# A nanobody against a charged helical surface

Burying a charged side chain costs it its water, and a binder must repay that cost. This site, on a histidine phosphatase family protein from Actinomycetota, poses the problem repeatedly: glutamates and aspartates lie beside arginines and small nonpolar patches. All structures and binding outcomes here are computed, not measured.

Target sequence: MSEVPEGHKLYLARHGETDDNREPIRVQGFSDPPLNDTGRRQARELAARVEPLGLRSLWSSDLRRARLTAEIVGARLGLAVTLDPRLREANRGRWEGRLFVDIARECPDRYAAWRRAGDSFRFPEGESLREQSERVCDCLEAIRATSALPALVVCHGGSIRVALSERDPRGLDAFHEFEIPNVAVVPL

Starting nanobody, the first parent sequence: QVQLQESGGGLVQAGDSLRLSCTTSGSTVPAVRMGWFRQAPGEEREFGASIRLSGRTRYADSVKGRFTISRDNAKNTVYLQMNSLKAEDTAVYYCAAKDFRVRGLGGRYDYWGQGTQVTVSS

In silico complex, binder last:
Amino acid sequence: MSEVPEGHKLYLARHGETDDNREPIRVQGFSDPPLNDTGRRQARELAARVEPLGLRSLWSSDLRRARLTAEIVGARLGLAVTLDPRLREANRGRWEGRLFVDIARECPDRYAAWRRAGDSFRFPEGESLREQSERVCDCLEAIRATSALPALVVCHGGSIRVALSERDPRGLDAFHEFEIPNVAVVPL
Amino acid sequence: QVQLQESGGGLVQAGDSLRLSCTTSGSTVPAVRMGWFRQAPGEEREFGASIRLSGRTRYADSVKGRFTISRDNAKNTVYLQMNSLKAEDTAVYYCAAKDFRVRGLGGRYDYWGQGTQVTVSS
């Protein structure tokens, strides 16, 4: 949780903790758990950490865990939150709300495919990682082109990973190599 | 209203090159992402290439290394340079654009052109 480097146009932040982030970890995609008490504290700490960046706009996924995190930051910084559903975590379909350990046991081949990631991976009855990457990166480019900068974008672990993967020569094969803890801040 | 118009298609021999163009009218703001897709007779439309406003490109494996997508934002035009053409490249080629003002979750592209025929004789 050290200092955030200044001088960038965009900063991505992962939302604060929900109960589904606690062990045993449950899948959160389009499902909409709220922040827990730890998550609210993390959001207040995030607000303090990003205050020196001189942010001029604040964006968020419309899912509650991101939106509530962004609202706490916005209140401290005097910035209104602009919501955009393109920033959501992947729709994880039939995996939503299930324990990751149960999925690994019950669907080992599909779980192994998830651990490899890449263009071809699709959550069952959900999105592919390519589909998520397209909508997230469309939004980030729109923010960069049309909003007051620097901007903070509060979103999700998968959203940040696809954004980083877009810049990586390995593409979506790099998806799992990025460590994105709750309230991490990633300059772009 | 936004319209996309493809041009540059035609009949060529295997090994030849063609350059397709797609001009956007009805918008003063460049699309956040432009793409080229193709549809061979009896097949589903398939992704060929895309380019973002930032200039970052992506290609289908079947065309990687032979096709190059580029854009001229001042002219609201996207290009597809197709080199080393093969008979299997025969298709109708469609230009597509994503408007950054459209915040929908399901659509990959908001506007499509009418298509231009490319026929590669062996």
């Amino acid at each position: 949780m050290s200092e955030v480097p200044e001088g960038h146009k965009l900063y991505l932040a992962r939302h604060g903790e929900t109960d589904d982030n606690r062990e045993p970890i449950r899948v959160q995609g389009f499902s909409d758990p709220p922040l827990n008490d730890t998550g609210r504290r993390q959001a207040r700490e995030l607000a303090a950490r990003v205050e020196p960046l001189g942010l001029r706009s604040l964006w968020s996924s419309d899912l509650r865990r991101a939106r509530l995190t962004a609202e706490i930051v916005g209140a401290r910084l005097g910035l209104a939150v602009t919501l955009d559903p393109r920033l959501r975590e992947a729709n994880r379909g039939r995996w939503e709300g299930r324990l990751f350990v149960d999925i690994a046991r019950e669907c080992p081949d599909r779980y192994a495919a998830w651990r490899r990631a890449g263009d071809s991976f699709r959550f069952p009855e959900g999105e592919s990682l390519r589909e998520q990457s397209e909508r997230v990166c469309d939004c980030l480019e729109a923010i960069r082109a049309t909003s007051a900068l620097p901007a903070l974008v509060v979103c999700h672990g998968g959203s940040i990973r696809v954004a980083l993967s877009e810049r990586d020569p390995r593409g979506l094969d790099a998806f799992h190599e990025f460590e994105i803890p709750n309230v991490a801040v990633v300059p772009l | 209203q936004v319209q996309l118009q493809e041009s540059g298609g035609g009949l060529v021999q295997a090994g030849d090159s063609l350059r397709l163009s797609c001009t956007t009218s009805g918008s003063t703001v460049p699309a956040v992402r432009m793409g080229w897709f193709r549809q061979a007779p009896g097949e589903e439309r398939e992704f060929g290439a895309s380019i973002r406003l930032s200039g970052r490109t992506r290609y289908a494996d079947s065309v990687k290394g032979r096709f190059t997508i580029s854009r001229d934002n001042a002219k609201n035009t996207v290009y597809l340079q197709m080199n080393s053409l093969k008979a299997e490249d025969t298709a109708v080629y469609y230009c597509a654009a994503k408007d950054f003002r459209v915040r929908g979750l399901g659509g990959r592209y908001d506007y499509w052109g009418q298509g231009t025929q490319v026929t590669v004789s062996s």

Numbering is sequential along each chain, without an antibody scheme. Residues belong to the nanobody unless marked as the target's.

## Around the acidic helix

The first mutant, R33->V with R58->G, is predicted to perform far worse than the parent sequence. In the parent, CDR1's R33 forms a salt bridge with target D138, and CDR2's R58 with target E134. The mutant cannot be placed reliably, plausibly because both charge pairs are gone.

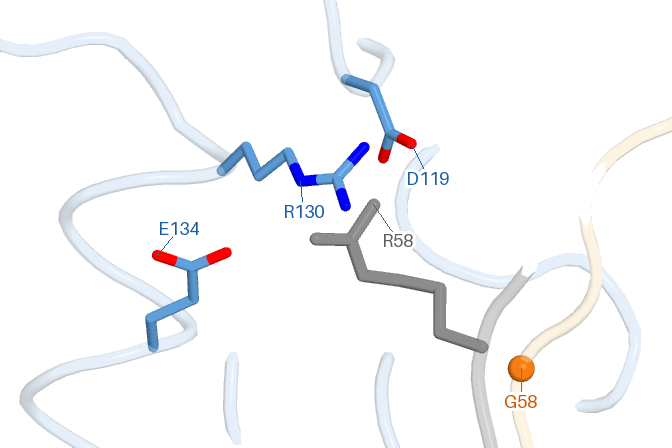
R58->G near target R130 and E134, with the old side chain gray, the new residue orange and the target blue. Here and below, any dashes link polar atoms that lie close in one sampled model; the text goes by what most predictions agree on, which may be fewer bonds.

With R33->Y, L105->Y and R108->G, predicted affinity falls steeply. R33's charge is again removed, while in CDR3 a bulkier ring replaces the leucine resting against target F30, P85 and R88; R108 only grazes target E134. No dependable binding geometry emerges to separate these effects.

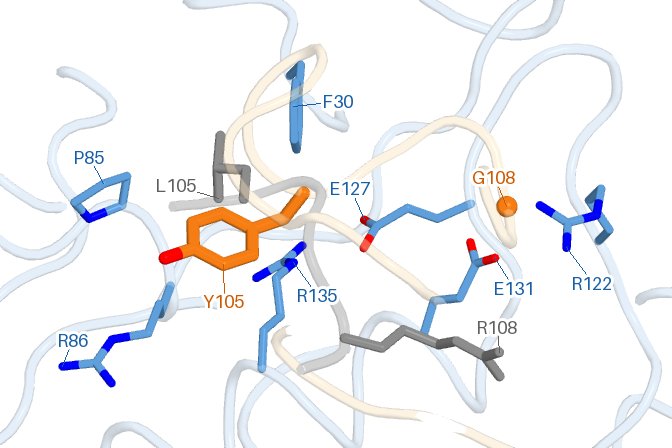
L105->Y and R108->G, with target F30, P85, E131 and R135.

Modelling suggests that R52->H, F100->D and G104->Y severely hinder recognition. CDR2's R52 pairs with target D138, E141 and E166, F100 lies against target A142 and T146, and G104 brushes target R86. The new complex is uncertain, but losing a cation and adding an anion probably suits this acidic helix poorly.

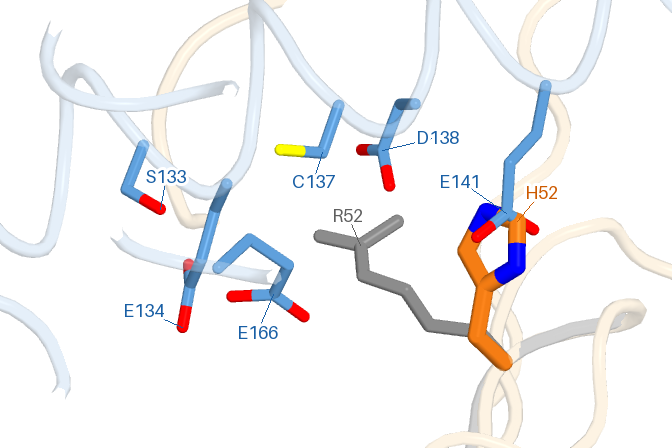
R52->H overlaid on the parent's pose, near target D138, E141 and E166.

The R33->Y, S54->L and L105->G mutant fares far worse than the parent in prediction. It removes side chains that pair with target D138, hydrogen-bond to target E141 and cover the patch around target P85, respectively. Without a trustworthy pose, any of these losses could be responsible.

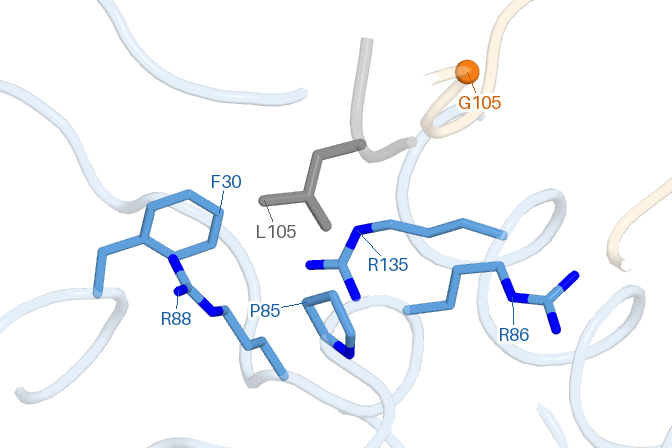
L105->G overlaid on the parent's pose, beside target F30, P85 and R88.

## The CDR2 and CDR3 contacts

With L53->V, R56->E and V102->I, predicted affinity is roughly maintained, and the parent stays. Position 53 trades a backbone hydrogen bond to target E141 for packing, and position 102 still skims target R86. E56 leaves target E166 and R167 and approaches the like-charged target E141, while R52 loses its bridge to target E166. That edge of the site may therefore contribute little.

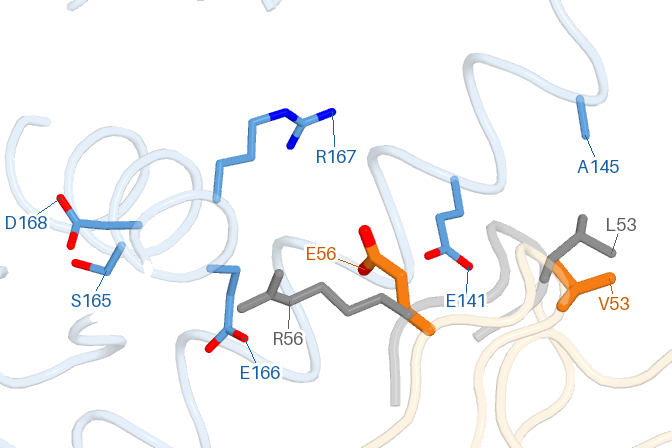
R56->E and L53->V, with target E141, E166 and R167.

The model suggests that V102->P with G107->I greatly enhances recognition. P102 settles against target R86, which valine hardly reaches. Where glycine has no lasting contact, I107 lies against target E131, E134 and R135, a reminder that charged side chains also offer hydrocarbon surface. R33 and R52 gain bridges to target E134, though R52 loses its bridge to target E141. Added packing and a stiffer CDR3 may both help, and both mutations enter the parent sequence.

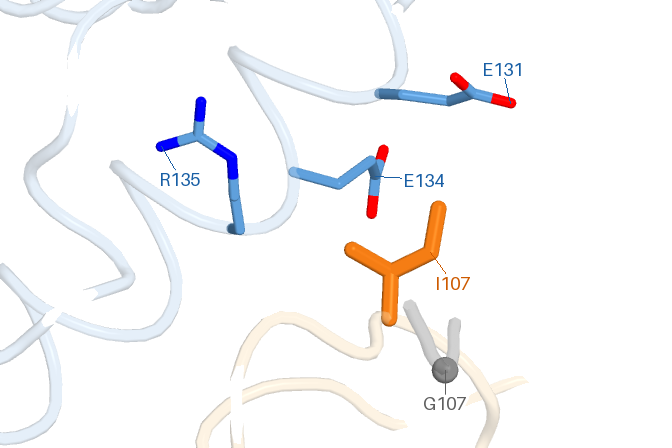
G107->I beside target E131, E134 and R135.

The R52->K and I107->M mutant is predicted to perform far worse than this new parent. Lysine keeps the charge but loses the bridges to target E134, D138 and E166, perhaps for lack of arginine's broad, hydrogen-bonding guanidinium group. Flexible methionine also fails to hold isoleucine's contacts.

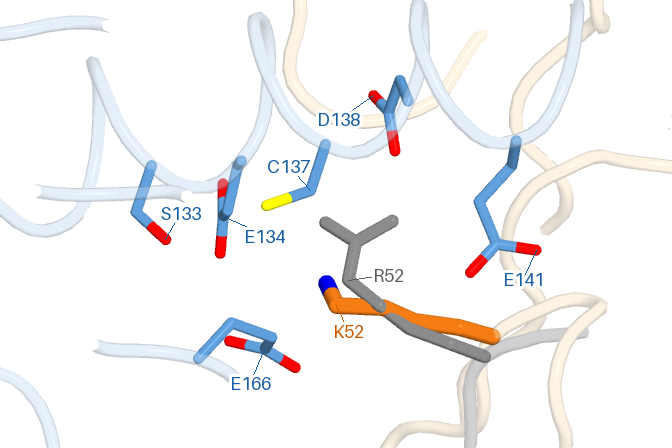
R52->K among target E134, D138, E141 and E166.

Computed affinity decreases with F100->Y and R101->S. Y100 still meets target T146 but lacks the backbone hydrogen bond to target R86 that F100 makes in the current parent. Position 101 hardly engages target R86 either way, so the lost bond is a plausible cause.

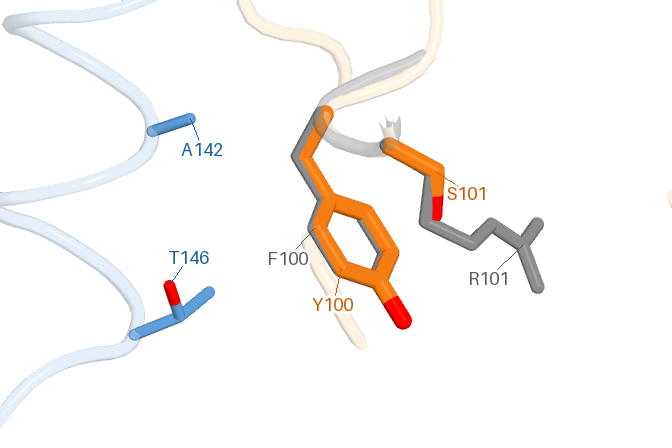
F100->Y and R101->S, with target A142 and T146.

## CDR1 and its neighbors

Our model suggests that V29->N with V32->Y strongly hinders recognition. V29 only grazes target T146, whereas V32 sits against target D138, E141 and A142. The mutant has no reliable placement, leaving the cause unresolved.

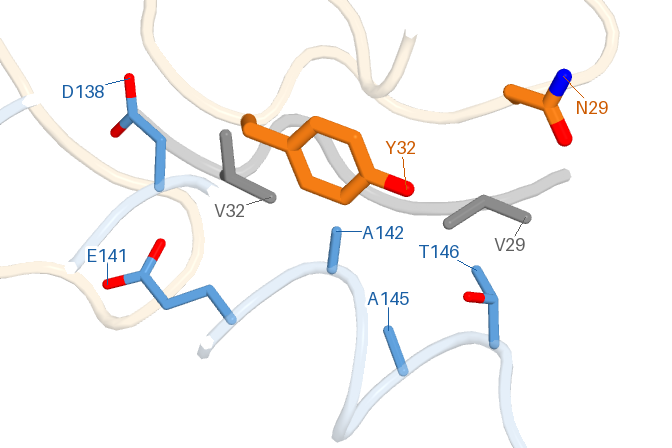
V32->Y and V29->N, with target D138, E141, A142 and T146.

The V32->Y, L53->V and F100->I mutant is predicted to outperform the parent, and replaces it. Y32 makes no stable contact, but I100 shifts from target T146 onto target D138, E141 and A142, the surface that V32 vacates. Backbone hydrogen bonds from position 53 to target E141 and position 100 to target R86 survive. P102 exchanges packing for its own backbone bond to target R86, and R52 regains its bridge to target E141. Tyrosine at 32 is thus tolerated here, possibly because I100 takes over valine's role.

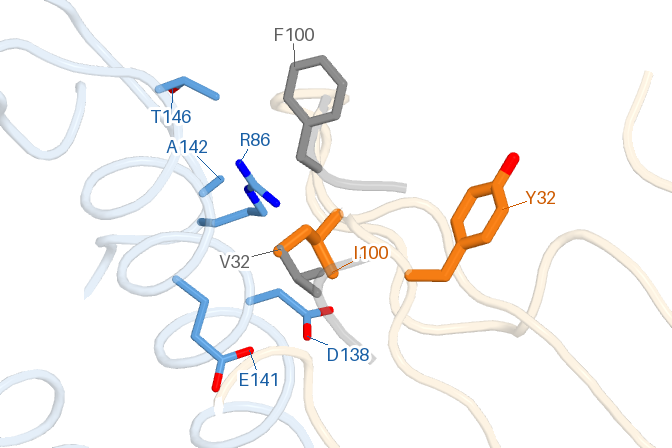
F100->I and V32->Y, with target R86, D138, E141 and A142.

Predicted affinity increases with A31->Y and G104->T, and both are carried forward. Y31 reaches target A145, where alanine has no consistent partner, while T104, like glycine, merely skirts target P85 and R86. The ring's new nonpolar contact is the likelier explanation, although neither mutation is tested alone.

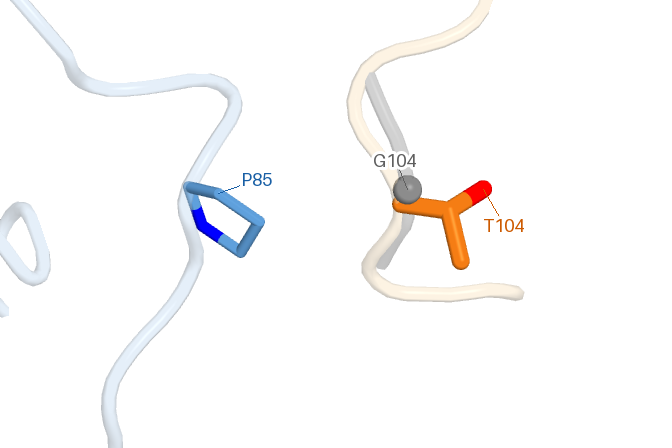
G104->T beside target P85.

## The polar network around target D138 and E141

Modelling suggests that V53->K with S54->Y hinders recognition. Both parent residues hydrogen-bond to target E141, V53 through its backbone. Afterwards K53 scarcely meets that glutamate and Y54 only leans on it. A nearby positive charge apparently does not replace well-placed hydrogen bonds.

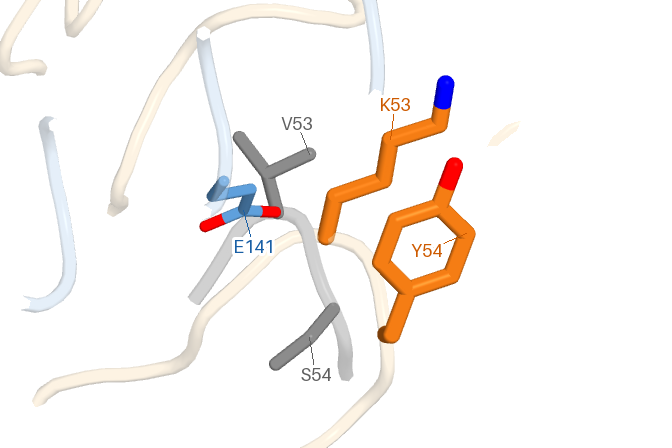
S54->Y and V53->K around target E141.

The R52->Q, I100->N and I107->L mutant is computed to perform far worse than the parent. It neutralizes the arginine bridging target E134, D138 and E141, makes a packing residue polar, and reshapes the side chain lying on target E131 and R135. No credible pose remains, and each change may contribute.

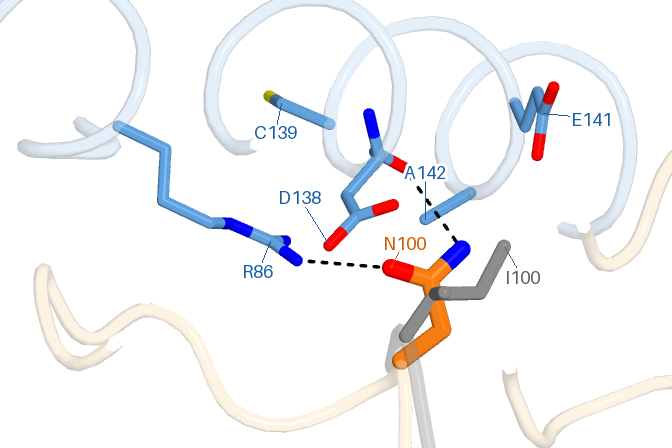
I100->N, with target R86, D138, E141 and A142.

Expected affinity drops with R52->Y and R58->K. Y52 touches target E141 but forms none of arginine's salt bridges. K58 switches from target E134 to target E166 and stays near the like-charged target R130. Poorer charge pairing along the helix probably explains the decline.

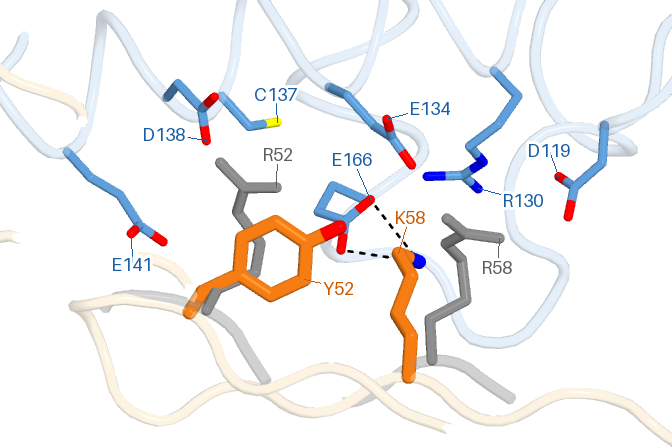
R52->Y and R58->K, with target R130, E134, E141 and E166.

The model suggests that R33->N with R52->K greatly hinders recognition. N33 offers only a hydrogen bond to target D138 in place of bridges to target E134 and D138. K52 pairs with both but misses target E141, which also loses its hydrogen bonds from V53 and S54. These polar contacts seem to depend on one another.

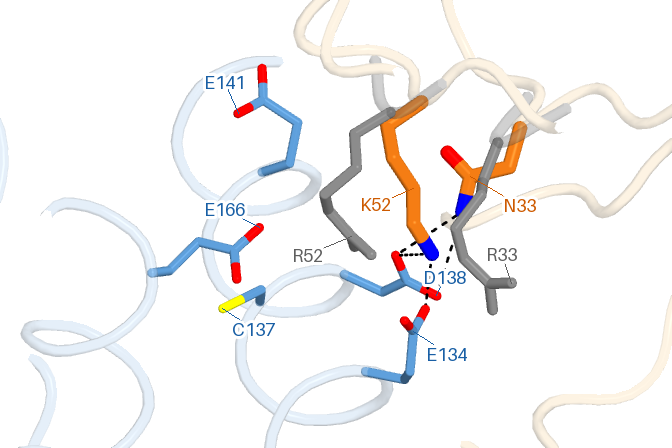
R52->K and R33->N, with target E134, D138 and E141.

## The assembled interface

The best design carries A31->Y, V32->Y, L53->V, F100->I, V102->P, G104->T and G107->I. Its interface is modelled with confidence, and it is predicted to bind far better than the start.

Final sequence: QVQLQESGGGLVQAGDSLRLSCTTSGSTVPYYRMGWFRQAPGEEREFGASIRVSGRTRYADSVKGRFTISRDNAKNTVYLQMNSLKAEDTAVYYCAAKDIRPRTLGIRYDYWGQGTQVTVSS

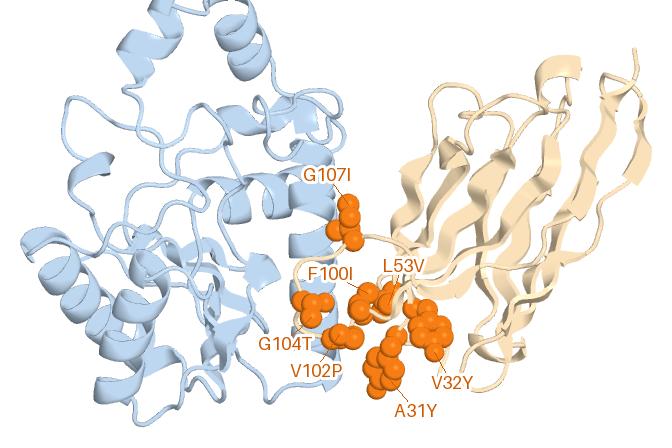
The final complex, with the target pale blue, the nanobody pale orange and mutated side chains as orange spheres.

The predictions favor arginines at 33 and 52 facing the target's E134, D138 and E141, with the backbone at 53 and a small serine at 54 hydrogen-bonding to that last glutamate. Around this polar core they favor nonpolar packing: isoleucines at 100 and 107 along the helix, leucine at 105 near target F30 and P85, and probably tyrosine at 31 against target A145. Proline at 102 suits a CDR3 whose backbone engages target R86.

They disfavor replacing either central arginine, even R52 with lysine, as well as bulky residues at 54 and polar ones at 100. Because every mutant combines several mutations, these preferences remain inferences, best supported at 33 and 52.